Designing a minibinder against a Rhodospirillales PAS domain

This site poses two chemical problems side by side: an exposed strand edge, whose backbone needs hydrogen-bonding partners, and a helix face that mixes aromatic and aliphatic side chains with polar and charged ones. The target is a PAS domain-containing protein from Rhodospirillales, and the binder is a 67-residue minibinder.

Target sequence: MADFKPHGTRLLSLPLEELKSADLISALDLWRSWCGDRVAPVWADVTLSAFPSKLLPMTTVVDVIDGGKDFKYRYWGSDLSRLFKREETGLLLSEHVVNQSGHIRFSQFWEVVVQIRPLVFMTIFERVEGVMAEKVNLRLPVVDEAGAVDKIISLSIMDRIGIQDFDDLSDHWQVEIAG

Starting binder: MRRPQVVIEFDPDDPETAVAAEKERPLEIFREVVARNGDAATRARLEELLEAFFDYLDRYLEAAERQ

Folding the sequences together gives this model.
């Protein structure tokens, strides 16, 4: 346990046209269909169960707290709990400081709040010594009636083509790539 | 026509370098948003969000050093 220290972790921002997963593309199209005349849907128009069913166990929803100063998990997918050995429903992002940083997740949520549009991020990481993996995360704003982001839906896939079942994920990456 | 951008490359032994690099991107985003819609209310709101971002990074660095 103490001997493995992963290296080569990179965080990338991707254009939407770089999405390769049919499930993520479908989720983006559904999100667009809920926008009406707004730049993003309001929560009342969002139906999480309409997303491709394979995505929901790897999905989170956060409430935006104090206009973007913090974020609180409203929904934390069951596969995230299994794969990353963490359950964060009801927790503030600022409360996750042990061995991990919420700063990556905070910065990505922050970008969604500021830009008010779908954003795609990819983390390339060493899931076990010598074996690299990728997690793609589509983060979708949801707005209140005033047009400010008040929730963020995040849907993810652990590889580019939707294979998500890594039984050997290293404990070192439990937090930074989970949600 | 945007291309993939590396935002951060982590060294788990040097979190201070990662934090320093992470501060550059929100400043770039701030400038772009203000250039597109820079009325006073929008700018004031974005300045508050930048402060929140930097405060969060400082808390992360403090917590990482305790471990």
């Amino acid at each position: 346990m103490a001997d493995f220290k992963p290296h080569g972790t990179r965080l990338l921002s991707l254009p939407l046209e770089e999405l390769k997963s049919a499930d993520l593309i479908s989720a983006l199209d559904l999100w667009r269909s809920w926008c009406g005349d707004r730049v993003a849907p309001v929560w009342a128009d969002v139906t999480l169960s309409a997303f491709p069913s394979k995505l929901l166990p790897m999905t989170t929803v956060v409430d935006v707290i104090d206009g973007g100063k913090d974020f609180k998990y409203r929904y934390w997918g069951s596969d995230l709990s299994r794969l990353f050995k963490r359950e964060e429903t009801g927790l503030l992002l600022s409360e996750h400081v042990v061995n991990q940083s919420g700063h990556i997740r905070f910065s990505q949520f922050w970008e969604v709040v500021v830009q008010i549009r779908p954003l795609v991020f990819m983390t390339i990481f060493e899931r076990v010594e010598g074996v690299m993996a990728e997690k793609v995360n589509l983060r979708l704003p949801v707005v209140d009636e005033a047009g400010a982001v008040d929730k963020i839906i995040s849907l993810s896939i652990m590889d580019r083509i939707g294979i998500q079942d890594f039984d050997d994920l290293s404990d070192h990456w439990q937090v930074e790539i989970a949600g | 026509m945007r291309r993939p951008q590396v935002v951060i490359e982590f060294d788990p032994d040097d979190p201070e370098t990662a934090v320093a690099a992470e501060k550059e991107r929100p400043l770039e985003i701030f400038r772009e948003v203000v250039a597109r819609n820079g009325d006073a209310a929008t700018r004031a709101r974005l300045e508050e969000l930048l402060e929140a971002f930097f405060d969060y990074l400082d808390r992360y660095l403090e917590a990482a050093e305790r471990q």

The structures and outcomes here all come from computational prediction and assessment of the interface, not from measurement.

At the start, the binder's strand pairs with the target's around target T9, L11 and S13. Two binder helices cover the target helix running from H103 to Q115, with binder P26, I29, L49, L50 and F53 gathered around target W110. Each round mutates the running best, initially this starting design.

Round 1 changes P to F at position 4 and P to S at position 12, and predicted binding is greatly reduced. The two loop prolines flank the binder's strand, touching target L14 and target K5 and H7, respectively. The variant cannot be placed reliably, so contacts offer no explanation, though losing both prolines may loosen the strand.

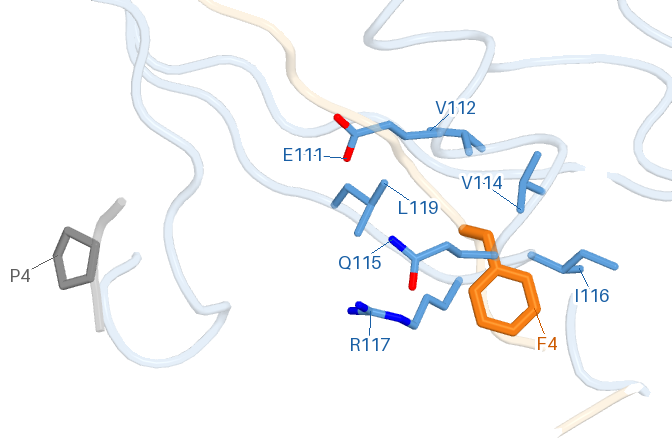
P to F at position 4, overlaid on the earlier pose near target V114, Q115 and R117, with the old side chain gray, the new one orange and target residues blue. Only one of the repeated predictions is pictured each time, with dashes for its possible hydrogen bonds; the text goes by what most predictions agree on, which may be fewer bonds.

Round 2, with P to I at position 4, I to Q at 8 and R to Y at 25, gives a weaker predicted hit than the running best. Binder I4 only grazes the target, while Q8 keeps the strand pairing. In the first helix, Y25 hydrogen-bonds to target E111 but cannot reproduce arginine's salt bridge, a plausible cost.

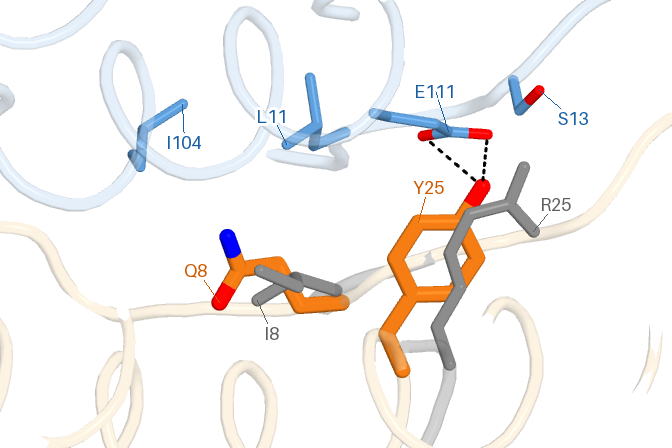
I to Q at position 8 and R to Y at 25, with target L11, S13 and E111.

Should round 3's mutations be made, Q to N at position 5, R to P at 25, I to T at 29 and F to L at 53, recognition is expected to deteriorate sharply. No dependable pose emerges. Proline could disrupt the first helix, and the binder's T29 and L53 offer less hydrophobic surface to target W110.

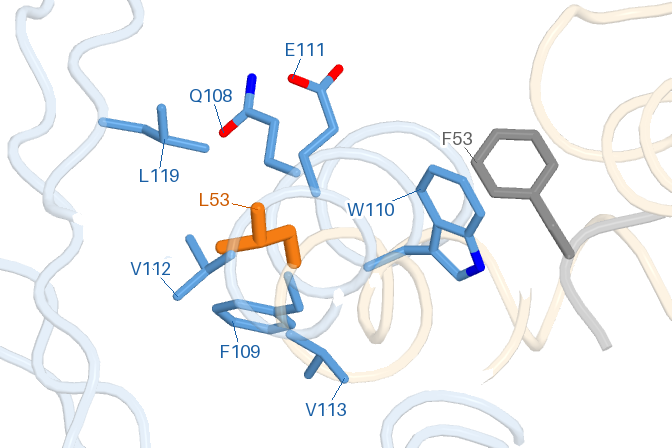
F to L at position 53, overlaid on the earlier pose near target F109, W110 and V113.

With round 4's V to E at position 7 and E to M at 22, predicted binding is enhanced. The binder's E7 barely reaches target L11, where valine had paired and packed. In the first helix, M22 gives up hydrogen bonds to target H103 and S107 but still lies against H103. A nonpolar side chain may be cheaper to bury there, though the contacts, mostly losses, do not explain the gain. Both mutations enter the running best.

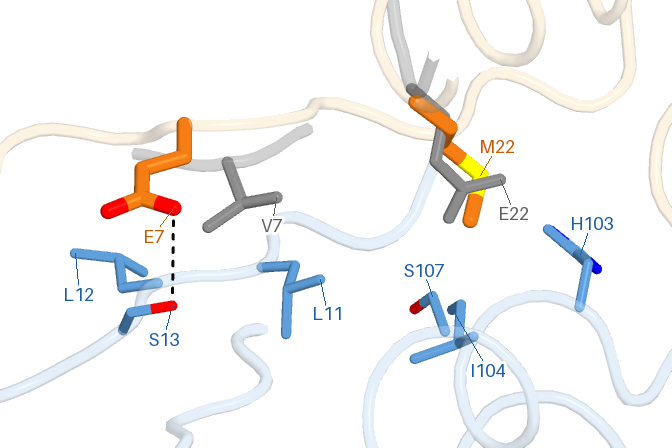
V to E at position 7 and E to M at 22, with target L11, H103 and S107.

Round 5 brings P to K at position 4, I to A at 8, F to Y at 10 and V to T at 33, for a weaker predicted hit. Binder positions 4 and 33 remain marginal, and the strand's backbone bonds survive. Binder Y10 loses side-chain contact with target T9 and I104, so thinner packing along the strand may contribute.

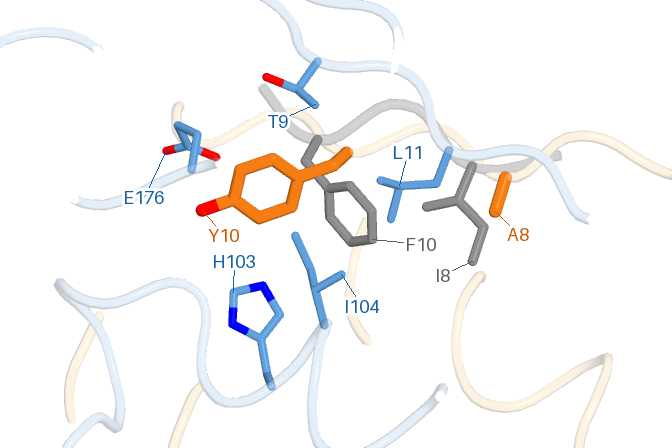
F to Y at position 10 and I to A at 8, with target T9, L11 and I104.

In round 6, E to I at position 9 and R to Y at 25 make predicted recognition deteriorate greatly. Binder I9 still rests on target R10. Binder Y25 hydrogen-bonds to target S13 and E111, but the salt bridge is again gone, and binder Y56 leaves target L93. Neutral hydrogen bonds seem a poor substitute for the charge pair.

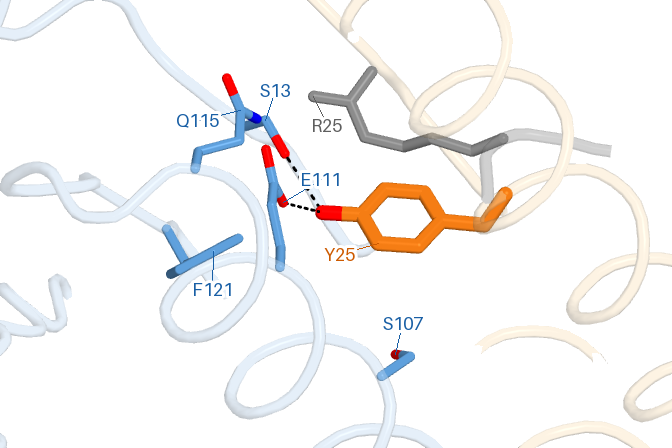
R to Y at position 25, with target S13, S107 and E111.

With V to E at position 6, I to W at 29 and A to E at 64 in round 7, predicted binding is much reduced. The variant has no reliable placement. Binder I29 had fitted among target W110, E111 and Q115, where tryptophan may be too large, although the new charges could also matter.

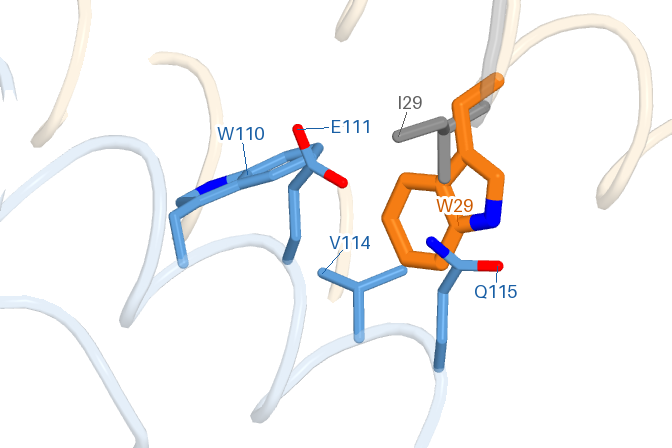
I to W at position 29, overlaid on the earlier pose beside target W110, E111 and Q115.

Round 8 combines F to Y at position 10, V to S at 33, L to M at 46 and E to Q at 48, and is predicted to be comparable to the running best. Binder Y10 hydrogen-bonds to target H103, M46 keeps leucine's contact with target V114, and S33 makes no lasting contact. Binder Q48 gives up the salt bridge to target K69, so that pair is either dispensable or compensated here. Nothing is carried forward.

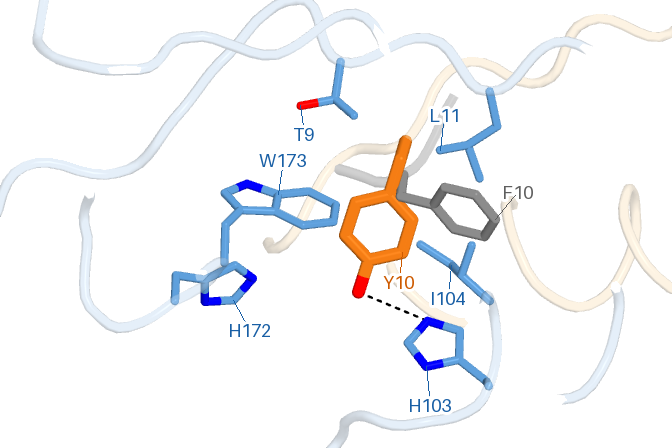
F to Y at position 10, with target T9, H103 and W173.

Should round 9's R to Q at position 25 and I to N at 29 be made, recognition is expected to fall steeply. Neither amide keeps a steady contact. The binder's first helix thus loses both its salt bridge to target E111 and its packing on target W110 and Q115, which probably accounts for the fall.

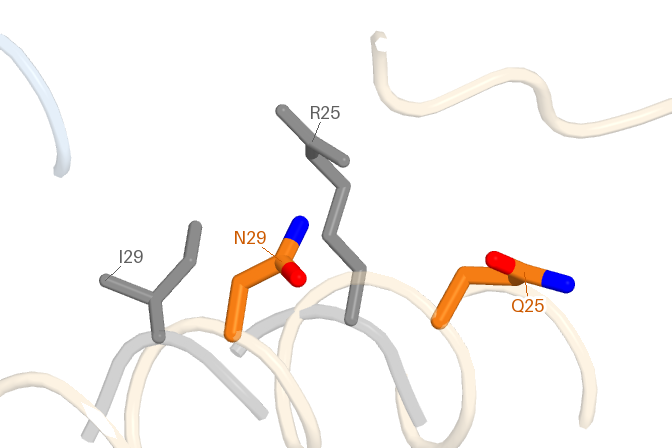
I to N at position 29 and R to Q at 25, with the old binder overlaid on the new pose and no target residue close enough to draw.

With round 10's R to W at position 2, F to V at 10, P to W at 26 and I to E at 29, modelled binding is greatly reduced. Binder W2 finds new packing around target L14 and M122, and W26 reaches target W110 and E111. However, binder V10 loses target H103 and I104, and E29, despite bonding to target Q115, sits near target E111, where repulsion is likely.

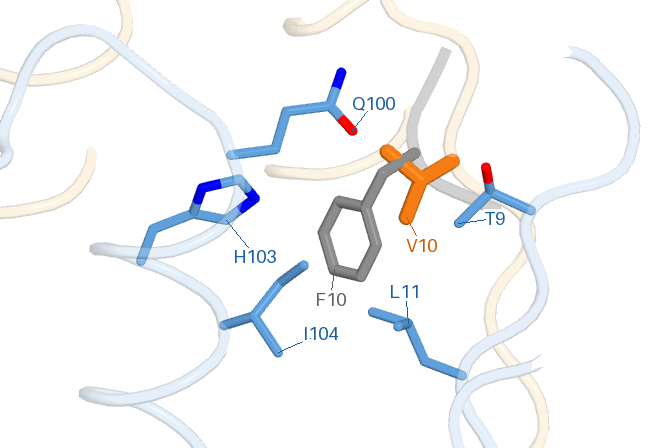
F to V at position 10, with target T9, L11, H103 and I104.

Round 11 makes I to Y at position 8, L to Y at 50 and A to V at 63, giving a far weaker predicted hit. Binder Y8 and V63 pack against target L11 and V98, respectively, but Y50 only brushes target W110, which leucine had covered. Disturbed packing around that indole may outweigh the additions.

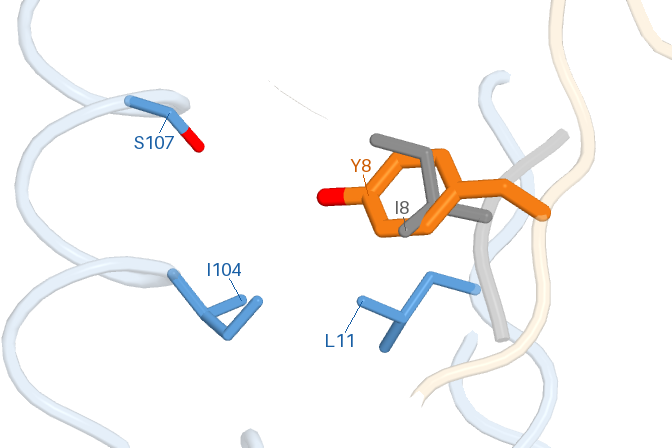
I to Y at position 8, with target L11, I104 and S107.

In round 12, P to A at position 26, E to R at 47 and Y to W at 60 make predicted recognition improve greatly. Binder A26 keeps contact with target W110 and may suit the helix better than proline, while position 47 stays off the interface. In the second helix, W60 retains target H103, reaches target V98 and hydrogen-bonds to the backbone of target Q100. Binder Y56 also gains a bond to the backbone of target G102. Better anchoring here is a reasonable inference, though no mutation is isolated. All three join the running best.

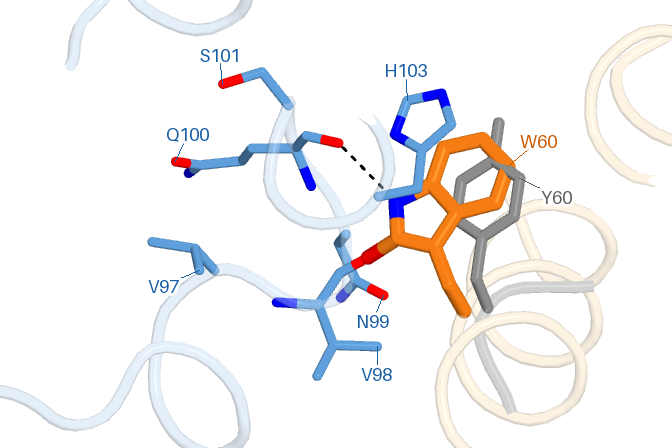
Y to W at position 60, with target V98, Q100 and H103.

With I to G at position 8, R to H at 25, I to H at 29 and F to W at 53 in round 13, predicted binding is reduced. The binder adopts a different pose. Its G8 no longer pairs with target L11, both histidines leave target E111 for the region from target Q100 to S107, and W53 extends to target G102 and H103. Losing strand and helix anchors together probably permits the move.

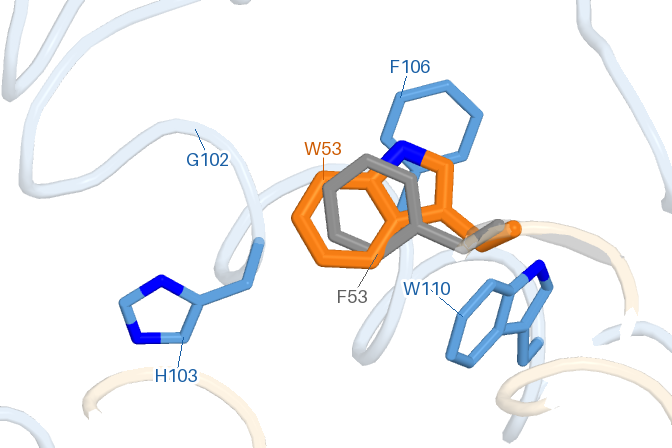
F to W at position 53, with the old binder overlaid on the new pose beside target H103, F106 and W110.

Round 14 introduces R to I at position 2, V to F at 6, P to M at 12 and A to M at 26, for a far weaker predicted hit. Binder I2 adds contact with target L14, F6 pairs with target S13, and M12 stays peripheral. Binder M26 spreads onto target E111 while R25 loses its packing there, suggesting crowding.

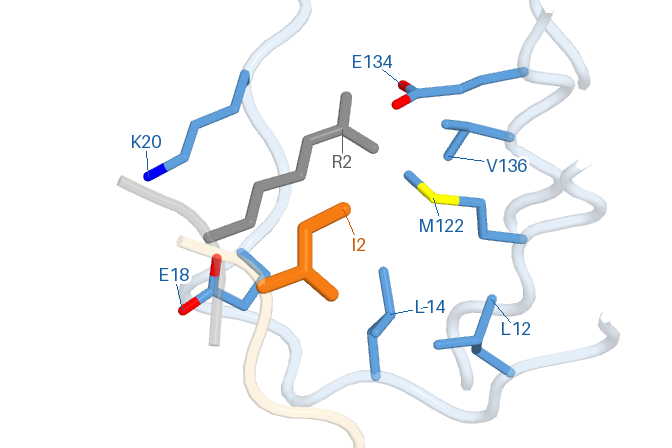
R to I at position 2, with target L14 and M122.

Should round 15's F to D at position 10, I to V at 29, E to D at 48 and A to S at 52 be made, recognition is expected to improve. Binder D10 keeps its backbone pairing with target T9, and adds packing on target I104 and a hydrogen bond to target H103, whose imidazole is a natural partner for a carboxylate. Binder V29 keeps isoleucine's contacts and adds target V114, while D48 and S52 stay against target K69. The credit cannot be divided, and all four enter the running best.

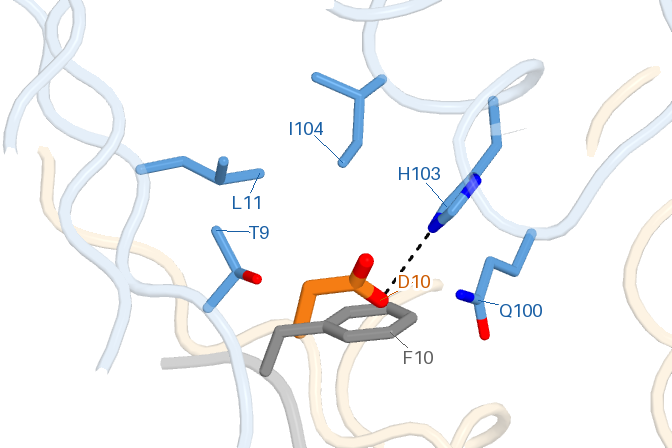
F to D at position 10, with target T9, H103 and I104.

With P to F at position 12 and L to F at 50 in round 16, predicted binding is reduced. Binder F12 has no stable partner. Binder F50 still touches target W110, but neighbouring L49 loses its packing on target W110 and K69, as though the ring displaces it.

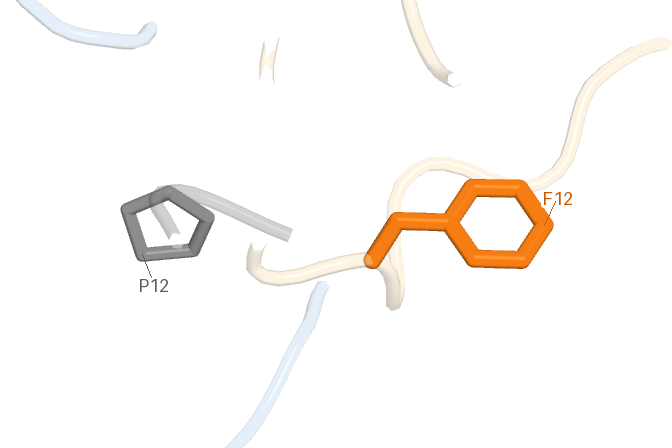
P to F at position 12, with the old binder overlaid on the new pose and no target residue close enough to draw.

Round 17, with Q to E at position 5, A to V at 26, F to Y at 53 and W to K at 60, gives a far weaker predicted hit. The pose shifts, and binder V6 replaces I8 opposite target L11. Binder E5 gains a salt bridge to target R10, and V26 and Y53 reach target H103, but K60 loses tryptophan's packing on target Q100 and H103. The new contacts apparently cannot repay the lost ring and slipped register.

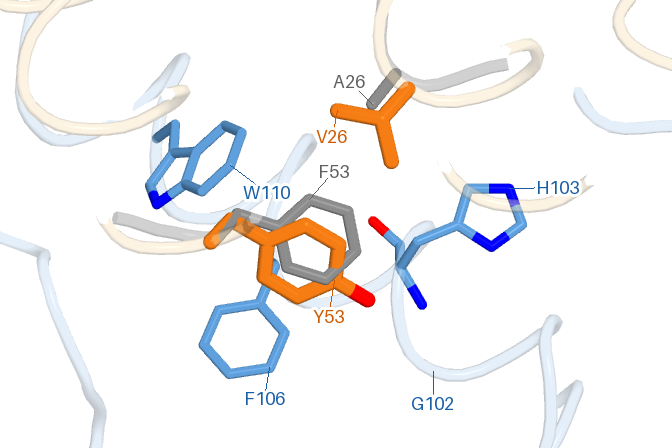
F to Y at position 53 and A to V at 26, with the old binder overlaid on the new pose beside target H103, F106 and W110.

In round 18, V to M at position 29 and L to F at 49 make predicted recognition deteriorate sharply. Binder M29 touches the same residues as valine, while F49 trades target G68 and K69 for target G67 and V113. Binder D48 loses its salt bridge, and Y56 its bonds to the backbone of target G102 and H103, suggesting that added bulk unsettles the second helix.

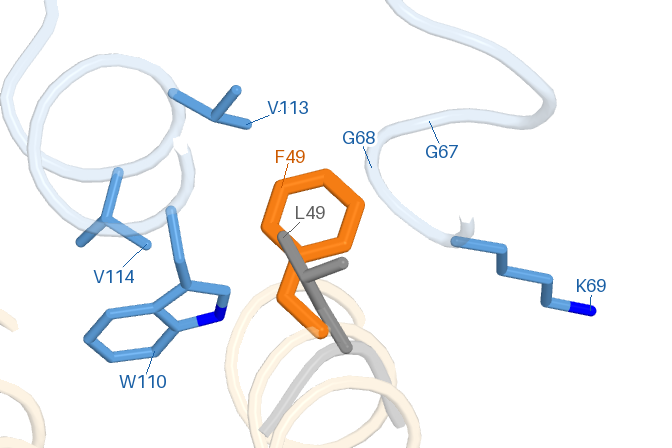
L to F at position 49, with target G67, K69, W110 and V113.

The overall best is the round 15 design, which carries the mutations from rounds 4, 12 and 15. It is predicted to bind far better than the start, with a confidently modelled interface.

Final binder: MRRPQVEIEDDPDDPETAVAAMKERALEVFREVVARNGDAATRARLRDLLESFFDYLDRWLEAAERQ

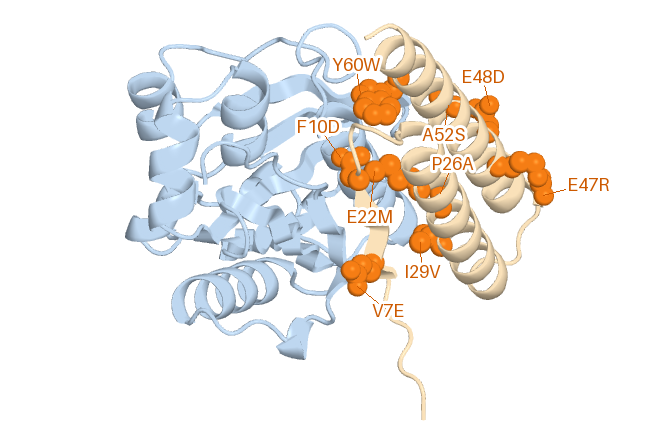
The final complex, with the target pale blue, the binder pale orange and side chains that differ from the start as orange spheres.

What this target wants has to be inferred from mutations made in groups. Along its strand, the predictions favor backbone pairing from binder positions 6, 8 and 10 to target S13, L11 and T9. They favor isoleucine at 8, with acidic side chains at 7 and 10 meeting target R10 and H103.

Around target W110, they favor a compact hydrophobic cluster on the binder: alanine at 26, a small branched residue at 29, leucines at 49 and 50, and phenylalanine at 53. Around target H103, they favor binder M22 for packing, with Y56 and W60 supplying both aromatic surface and hydrogen bonds to the target backbone. Binder R25 supplies the positive charge for target E111, and every variant replacing it fares worse, whereas the acid at binder position 48, opposite target K69, looks more negotiable.

The predictions argue against larger side chains at binder positions 26, 49 and 50, polar or bulky ones at 29, and the loss of the ring at 60. Extra contacts at the binder's N terminus do not appear to make up for disturbing this core.